Substitutions in an antibody Fv against a TIGR02265 family protein

The target was a TIGR02265 family protein from Archangiaceae, possibly a single domain of it: MTGDEKHMKDLTALPHSPPHGSEEELRGLLSALPEKAAVRGMLLNAVLEVVRQRGGEAAVQQCLATLGEKQFLDFFSYSSGKYLEVLYAAARLGGGDKEDFETALRHLGQQAAENFLVSAAGRTLLVLVQGDPHRLLNRLPWAILVGVSGVEVDVRTTGPWSGVLTVKGDFSPRPFVEGGFLATFEAAKVNGAKVRSWQVEPGVNAYELSWA

The starting Fv, with each chain numbered sequentially, was: VH: EVQLQESGPSLVKPSQTLSLTCSVTGDSLTDDYLSWIRKFPGNKLEYMGYITYDGDTGYHPSLKSRISITRDTSKNQYYLQLNSVTTEDTATYYCASGELAVWGAGTTVTVSS VL: DIVLTQSPATLSVTPGDSVSLSCRASQSVNYELHWYQQKSHESPRLLIKYAIVLESGIPSRFSGSGSGTDFTLSINSVETEDFGMYFCQQFDSNLFTFGGGTKLEIK

In silico complex, binder last:
């Protein structure tokens, strides 16, 4: 890791960086999305279930109405913009004023991954890996590409107990993805899992996964 | 354990409306959608469209002007209506669950004079 | 429309042979591809989901591989009950499409 690690500048260091969780931040992310960026309805529904858990059916219906949708069908494809809007809506419902937005995103990622892992695709992932962290690491590209279009995913082993995923076309908030990976390793019964991430360049994120 | 069974006429005359029923047993499709697919002579399959439990539909663009998919949730039944049929609509018609994991047995419909 | 091209159109084999059936997509469908078997007078049966995942209850002699545009269904040691039609189906786009099929028949 250390020899090949790149430290990316924090883009929020610009003179007028929008506050985390603000509408300005969200609009900036939406404007940066590639046209072909899309997600499966199953990922939207995993996050929407968190909206239901936090704000009830009324919150779900408000979110759907704002997006011009009556429902998301698990095997249909929807723009990644709708996904970002659901993520922000769900994260804003978490913790209220007492939880910083990055922590809210990490908790949201954990909950969304738990919801995904009870789906047919998620249960299949857990069966394929059989509690082996190396198998899990090597199956994460499949798990991502089942649910997300317009990205390229590469995985490499960096040691006997670590590896790095690099995701091109990744406009997802990194704390959300970190939380999701951590929850996935926990569900696979991997001890001592840790995740950290950094931006390699605009639209390219790296996620280092390690375990005991 | 969802089970699907198609029913309807085996022979329909050109220009008439083809009407088929899919009966769902063993469970309901409340969190899913019902699809109609047809297989032409020569083994070509065509996805025709879907309906959700709440009644939302989507149709294959080539069929949009003459297809209608409806349902009656109290009877756990789903319906396909195809207007103005021609001999090119001769096919085996199937209903299937949302991700096309469970299919009905199919019903063969011939369109001829 | 995403076009799926299956080859060969017909494959004649003796029971015990191992075979590979090809499905090629006109554009990338990632892993959003299913494989089906349809025997004479039966409904289609899902074999492989998400390109590589064996459906519950399907014999382990069946396997799927590939991603993007090139996909393979493999049958290790064909049994007599395996003869019939095989179709691939993509769901990357919301307009689902099917391949033209491969007929697996006894030599």
């Amino acid at each position: 890791m250390t020899g090949d690690e790149k430290h990316m500048k924090d883009l929020t260091a610009l003179p007028h960086s929008p506050p985390h969780g603000s509408e300005e931040e969200l609009r900036g992310l939406l404007s940066a999305l590639p046209e072909k960026a899309a997600v499966r309805g199953m990922l939207l529904n995993a996050v929407l279930e968190v909206v239901r858990q936090r704000g009830g059916e009324a919150a779900v219906q408000q979110c759907l109405a704002t997006l011009g949708e009556k429902q998301f069908l698990d095997f249909f494809s929807y723009s990644s913009g709708k996904y970002l809007e659901v993520l922000y809506a769900a994260a804003r419902l978490g913790g209220g004023d007492k939880e910083d937005f990055e922590t809210a995103l990490r908790h949201l990622g954990q909950q969304a991954a738990e919801n995904f892992l009870v789906s047919a695709a998620g249960r299949t992932l857990l069966v394929l890996v059989q509690g082996d962290p190396h198998r899990l690491l090597n199956r994460l590209p499949w798990a991502i590409l089942v649910g997300v279009s317009g990205v390229e995913v590469d995985v490499r082993t960096t040691g006997p107990w670590s590896g790095v995923l690099t995701v091109k076309g990744d406009f997802s908030p990194r704390p959300f993805v970190e939380g999701g990976f951590l929850a996935t390793f926990e569900a696979a019964k991997v001890n001592g899992a840790k995740v950290r991430s950094w931006q390699v360049e605009p639209g390219v994120n790296a996620y280092e996964l390690s375990w005991a | 354990e969802v089970q699907l069974q198609e029913s309807g006429p085996s022979l329909v005359k050109p220009s008439q409306t083809l009407s088929l029923t899919c009966s769902v047993t063993g469970d309901s499709l409340t969190d899913d959608y019902l699809s109609w697919i047809r297989k032409f002579p020569g083994n070509k399959l065509e996805y025709m469209g879907y309906i959700t439990y709440d009644g939302d539909t989507g149709y294959h663009p080539s069929l949009k002007s003459r297809i209608s998919i409806t349902r009656d949730t109290s009877k756990n039944q789903y319906y396909l209506q195809l207007n103005s049929v021609t001999t090119e609509d001769t096919a085996t018609y199937y209903c299937a669950s949302g991700e096309l994991a469970v299919w009905g047995a199919g019903t063969t419909v011939t369109v001829s004079s | 429309d995403i076009v799926l091209t299956q080859s060969p159109a017909t494959l004649s084999v003796t029971p015990g042979d191992s075979v590979s059936l090809s499905c090629r997509a006109s554009q990338s469908v990632n892993y959003e591809l299913h494989w089906y078997q349809q025997k004479s007078h039966e409904s289609p049966r899902l074999l492989i989901k998400y390109a590589i995942v064996l459906e519950s209850g399907i014999p382990s002699r069946f396997s799927g591989s590939g991603s993007g545009t090139d996909f393979t269904l493999s049958i290790n040691s064909v049994e007599t009950e395996d003869f019939g039609m095989y179709f691939c189906q993509q769901f990357d786009s919301n307009l689902f499409t099917f391949g033209g099929g491969t007929k697996l028949e006894i030599k």

Nothing here was measured, and all structures and binding effects are computational predictions.

1. The first variant was heavy D54Y, in CDR-H2, where the aspartate only grazed target Gln71. By the model, this variant was more likely to bind than the starting design. Tyr54 lay against both Lys70 and Gln71 in a target loop. An aromatic ring reaches farther than aspartate and offers a broad face to the methylene groups of such side chains, which probably explained the gain. This variant became the reference, the best design so far and the basis for further substitutions.

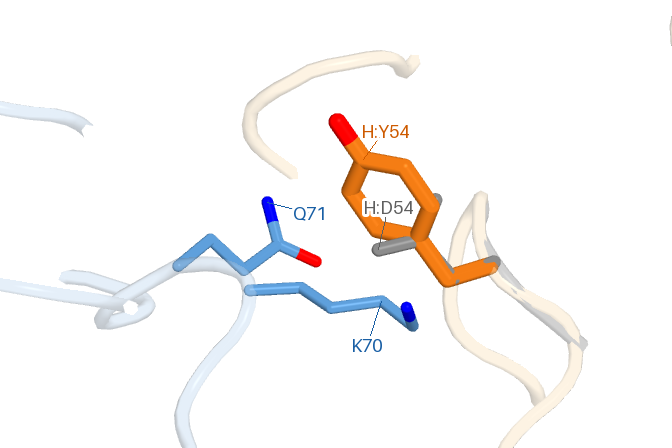
Heavy D54Y beside target Lys70 and Gln71, with the old binder laid onto the new pose, the old side chain in gray, the new one in orange and target residues in blue. Dashes in these pictures mark polar contacts in a single prediction; only those that persist from model to model count as bonds in the text.

2. Heavy E99K reversed a charge in CDR-H3, where Glu99 rested against target Phe75. The substitution was predicted to be damaging, and we kept the reference. Lys99 still touched Phe75, formed a salt bridge with target Asp74, and was accompanied by shifts in several light-chain contacts. Those contacts did not explain the result. An attractive charge pair need not repay the cost of taking charged groups out of water, though that was only one possibility here.

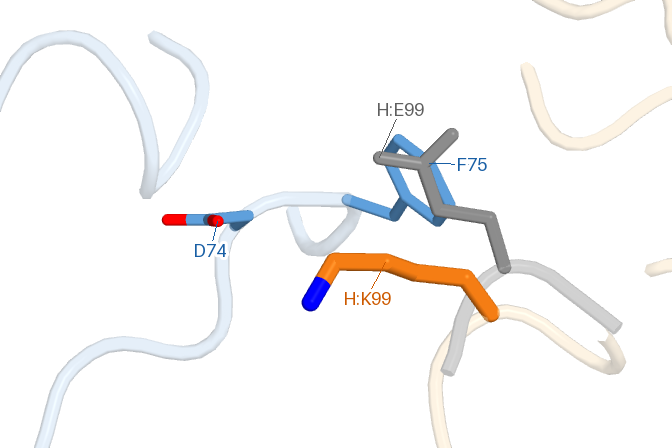
Heavy E99K with target Asp74 and Phe75.

3. Light Y31R replaced a CDR-L1 tyrosine that sat on Trp142 and Leu145, in a target helix. By the model, the variant was far less likely to bind, and it was dropped. No reliable bound structure emerged, so there were no new contacts to inspect. Presumably a flexible, charged arginine was a poor replacement for a flat ring on this hydrophobic patch.

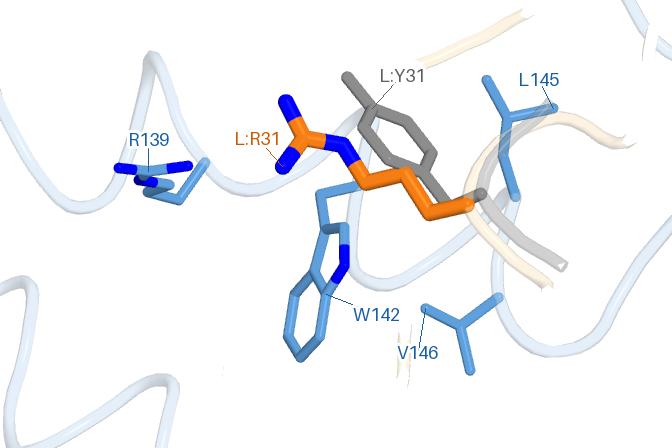
Light Y31R laid onto the earlier design's pose, with target Arg139, Trp142, Leu145 and Val146.

4. Next door, light E32Q removed the charge from a glutamate that formed a salt bridge with target Arg40. This was predicted to be advantageous, and the variant became the reference. Gln32 lay against Arg40 and Val146 and hydrogen-bonded to the target backbone at Leu145 and Val146. Meanwhile, light Asp92 gained a salt bridge with Arg40, and light Phe91 stopped packing against that arginine. A neutral side chain probably sat more comfortably than a carboxylate beside hydrophobic residues and backbone carbonyls, especially with another acid available to Arg40.

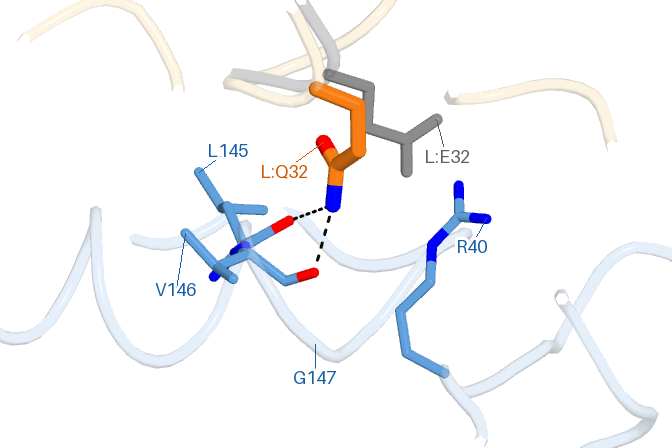
Light E32Q with target Arg40, Leu145, Val146 and Gly147.

5. Light D92Y, in CDR-L3, replaced that other acid, which held target Arg40 through both a salt bridge and a backbone hydrogen bond. The substitution was predicted to be tolerated, with no clear gain, so the reference stood. Tyr92 kept the backbone bond and leaned against target Ser149. The new packing may have offset the lost salt bridge, or the bridge may have contributed little in the first place.

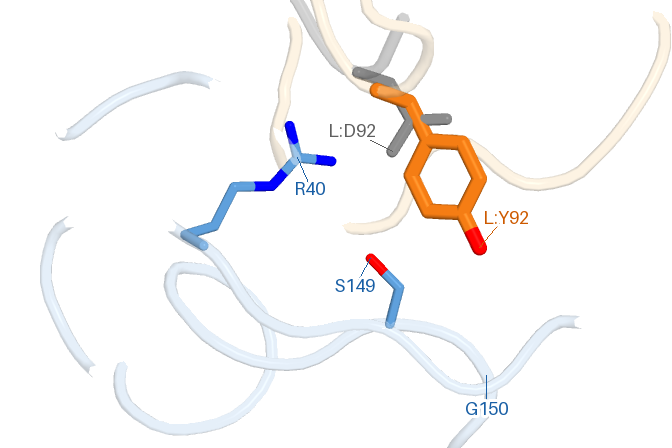
Light D92Y with target Arg40, Ser149 and Gly150.

6. Light F91D changed the neighboring CDR-L3 residue, whose ring touched target Phe75 and whose backbone hydrogen-bonded to Arg40. The model rated this variant less likely to bind, and it was set aside. Asp91 made a salt bridge with Arg40 but gave up both of the old contacts. Light Asp92 also lost its hold on Arg40, and heavy Thr30 lost a backbone hydrogen bond to target Gln71. New contacts elsewhere, including a hydrogen bond from light Gln32 to Arg40, apparently did not compensate. The likely problem was a charge placed near Phe75, competing with Asp92 for the same arginine.

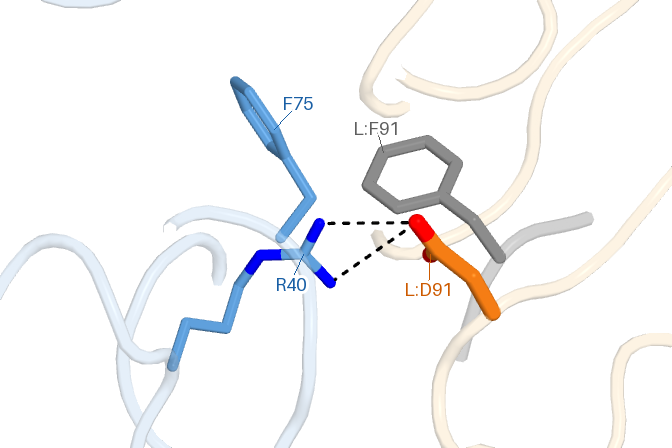
Light F91D with target Arg40 and Phe75.

7. Heavy D32Y/Y54N combined two substitutions. Heavy Asp32, in CDR-H1, only brushed target Gln71 and Leu73, while Tyr54 covered Lys70 and Gln71. Together they were predicted to be damaging, and neither was kept. Tyr32 found no lasting partner, and Asn54 traded the ring's packing for a hydrogen bond to Gln71. Light Asn94 gained contact with target Ser77. A cost for removing the ring would agree with the first variant, but the two substitutions could not be judged separately.

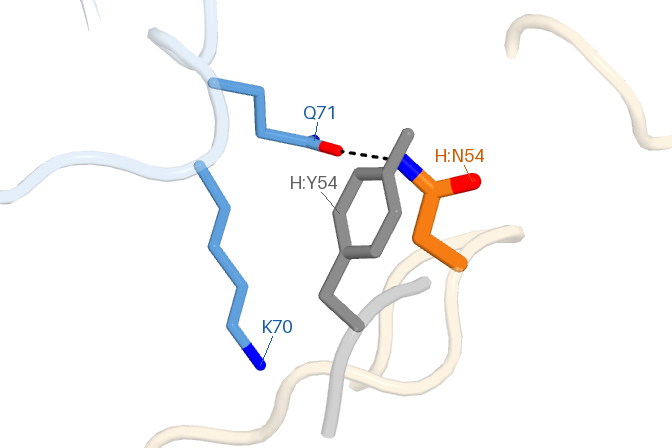
Heavy Y54N with target Lys70 and Gln71.

8. Light Q32L exchanged the glutamine that touched target Arg40 and Val146 and hydrogen-bonded to the backbone of Leu145 and Val146. By the model, the variant was about as likely to bind as the reference, which we retained. Leu32 preserved the packing against Arg40 and Val146, although its side chain could make no hydrogen bonds. Either those bonds were worth little, or the hydrophobic contact made up for them.

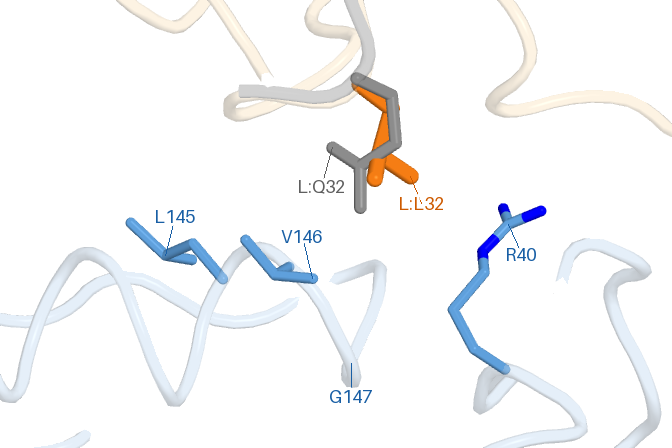
Light Q32L with target Arg40, Leu145, Val146 and Gly147.

9. Light Q32A cut the same glutamine, with its packing and its bonds to the target backbone, down to a methyl group. This too was predicted to be tolerated without improving on the reference, and Gln32 stayed. Ala32 hardly reached target Arg40, while light Phe91 resumed packing against it. Since glutamine, leucine and alanine fared alike, the earlier gain probably came from removing the glutamate's charge more than from any particular new contact.

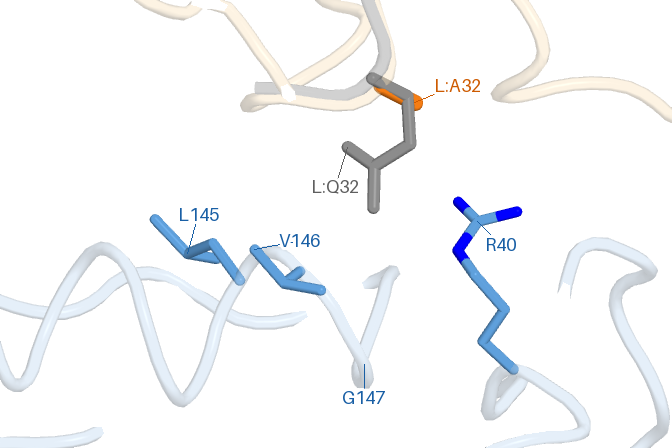
Light Q32A with target Arg40, Leu145, Val146 and Gly147.

10. Light F91N returned to the phenylalanine that lay against target Phe75 and bonded to Arg40 through its backbone. The model judged the variant more likely to bind, and it became the reference. Asn91 kept both interactions and added a hydrogen bond to the backbone of Phe75. Heavy Leu100 now reached Phe75, and light Val53 reached target Ala121. Heavy Thr30 lost its bond to Gln71, and heavy Glu99 came close to the like-charged target Asp74. The comparison with aspartate was instructive, because the two side chains are almost the same size. Asparagine is neutral and can donate a hydrogen bond, which probably let it satisfy the target backbone where the carboxylate could not.

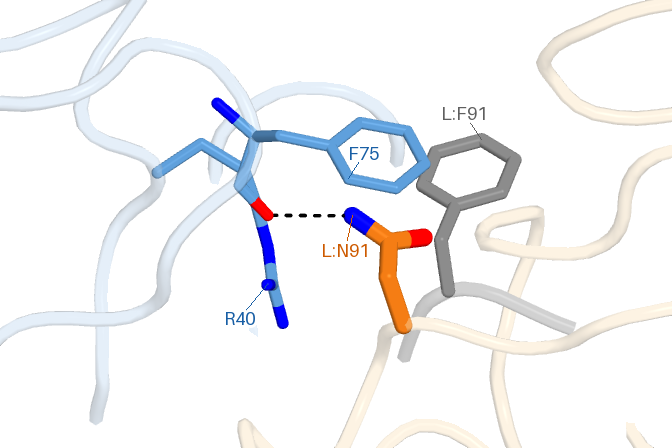
Light F91N with target Arg40 and Phe75.

11. Heavy Y50N/light Y31F altered a tyrosine on each chain. Heavy Tyr50, in CDR-H2, contacted target Phe76, and light Tyr31 contacted Trp142 and Leu145. The pair was predicted to be tolerated but brought no clear benefit, so it was not carried forward. Both replacements kept those partners, though light Gln89 lost touch with target Phe75. Set beside the arginine variant, this suggested that light position 31 depended on its ring more than its hydroxyl, although opposing effects within the pair could not be excluded.

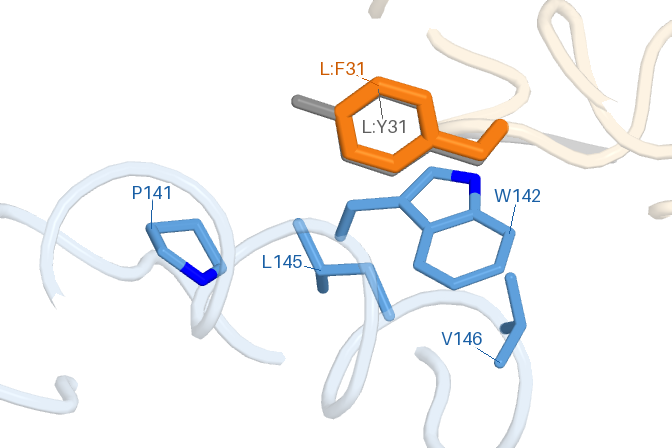
Light Y31F with target Pro141, Trp142, Leu145 and Val146.

12. Heavy Y53K/light D92Y paired a new CDR-H2 substitution with one we had already seen. Heavy Tyr53 had no persistent target contact, while light Asp92 had its salt bridge and backbone hydrogen bond to target Arg40. The combination was predicted to be advantageous and became the reference. Lys53 only skimmed target Gln71, and Tyr92 again kept the backbone bond and lay against Ser149. Light Asn30 gained a hydrogen bond to the backbone of target Val148, as light Gln32 lost its bond to Leu145. D92Y alone had made little difference, but that was before Asn91 was present. The gain could therefore have come from Lys53, from Tyr92 in its new surroundings, or from both.

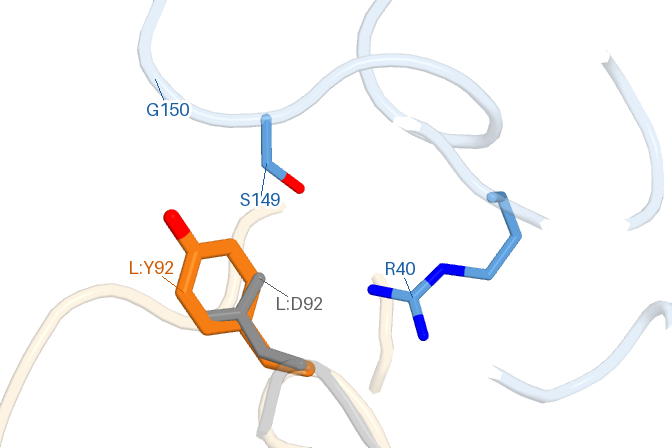
Light D92Y with target Arg40, Ser149 and Gly150.

13. Light I52T changed a CDR-L2 isoleucine that rested on target Trp142. By the model, this left the Fv less likely to bind, and the isoleucine was retained. Thr52 made only a glancing contact with the tryptophan. Threonine is branched like isoleucine but shorter and more polar, so it probably covered the indole ring less well.

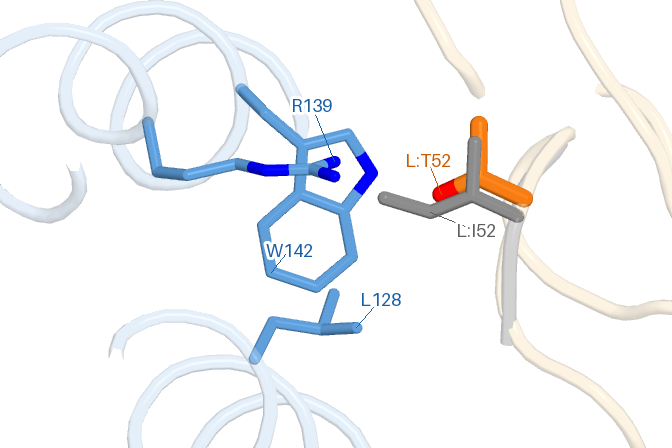
Light I52T with target Leu128, Arg139 and Trp142.

14. Heavy D31S/light A51V changed residues in CDR-H1 and CDR-L2, neither of which touched the target consistently. The variant came out about as likely to bind by the model, and the reference was unchanged. Neither new side chain engaged the target, which probably explained the lack of effect. Elsewhere, light Val53 picked up target Ala120, and light Asn30 lost its bond to Val148.

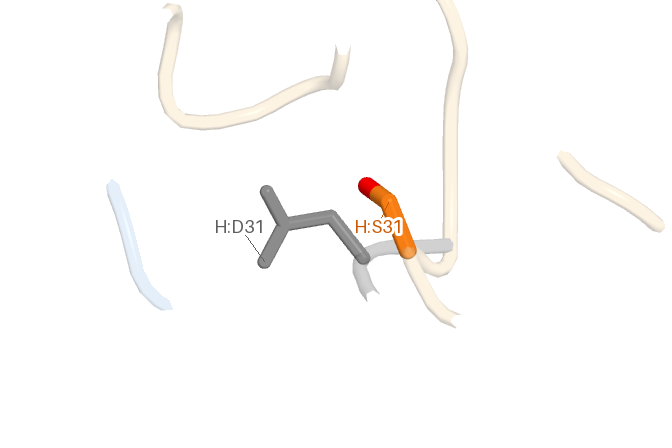
Heavy D31S, with no target residue close enough to be drawn.

15. Heavy D56E lengthened a CDR-H2 aspartate that lay against target Lys70 and formed a salt bridge with it. The substitution was predicted to be tolerated, with no advantage, and Asp56 stayed. Glu56 kept the charge but scarcely touched the lysine. This suggested that the salt bridge contributed little, as is common for charge pairs exposed to water.

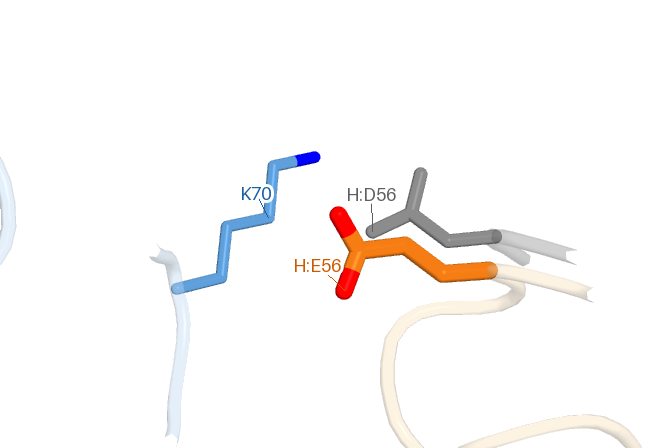
Heavy D56E with target Lys70.

The best design overall was variant 12, carrying heavy Y53K/D54Y and light E32Q/F91N/D92Y. Its interface was modelled with confidence, and by the model it was far more likely to bind than the starting design.

Its sequence was: VH: EVQLQESGPSLVKPSQTLSLTCSVTGDSLTDDYLSWIRKFPGNKLEYMGYITKYGDTGYHPSLKSRISITRDTSKNQYYLQLNSVTTEDTATYYCASGELAVWGAGTTVTVSS VL: DIVLTQSPATLSVTPGDSVSLSCRASQSVNYQLHWYQQKSHESPRLLIKYAIVLESGIPSRFSGSGSGTDFTLSINSVETEDFGMYFCQQNYSNLFTFGGGTKLEIK

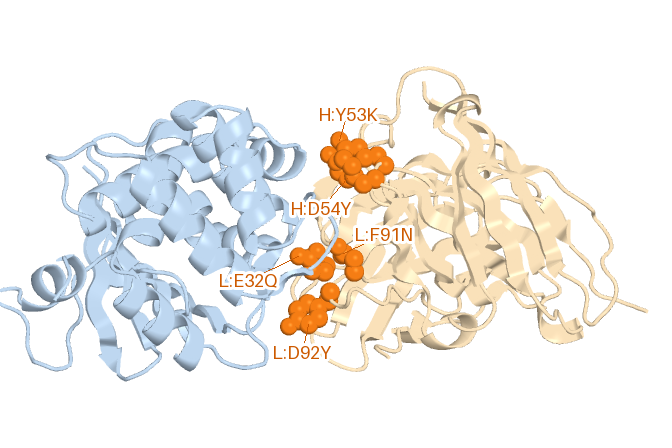
The whole final complex, with the target in pale blue, the binder in pale orange and the side chains that differ from the start as orange spheres.

Taken together, the predictions favored hydrophobic cover for the target helix bearing Trp142, Leu145 and Val146, with an aromatic ring at light position 31 and isoleucine over threonine at light 52. Light Tyr50 and Val53 also lay on Trp142 but were never varied. On the target loop from Lys70 to Phe76, the predictions favored tyrosine at heavy 54 and a small neutral amide at light 91, able to bond to the Phe75 backbone. Heavy Tyr33 and light Asn94 and Phe96, also untested, helped enclose Phe76.

Around target Arg40, the predictions favored an uncharged residue at light 32, with size mattering little, and retained backbone hydrogen bonds from light 91 and 92. Tyrosine at light 92 was favored only in a variant that also had lysine at heavy 53. The choices to avoid were arginine at light 31, glutamate at light 32, aspartate at light 91 and lysine at heavy 99. The last three all formed salt bridges in the models, yet close packing and neutral side chains were generally predicted to suit this target better.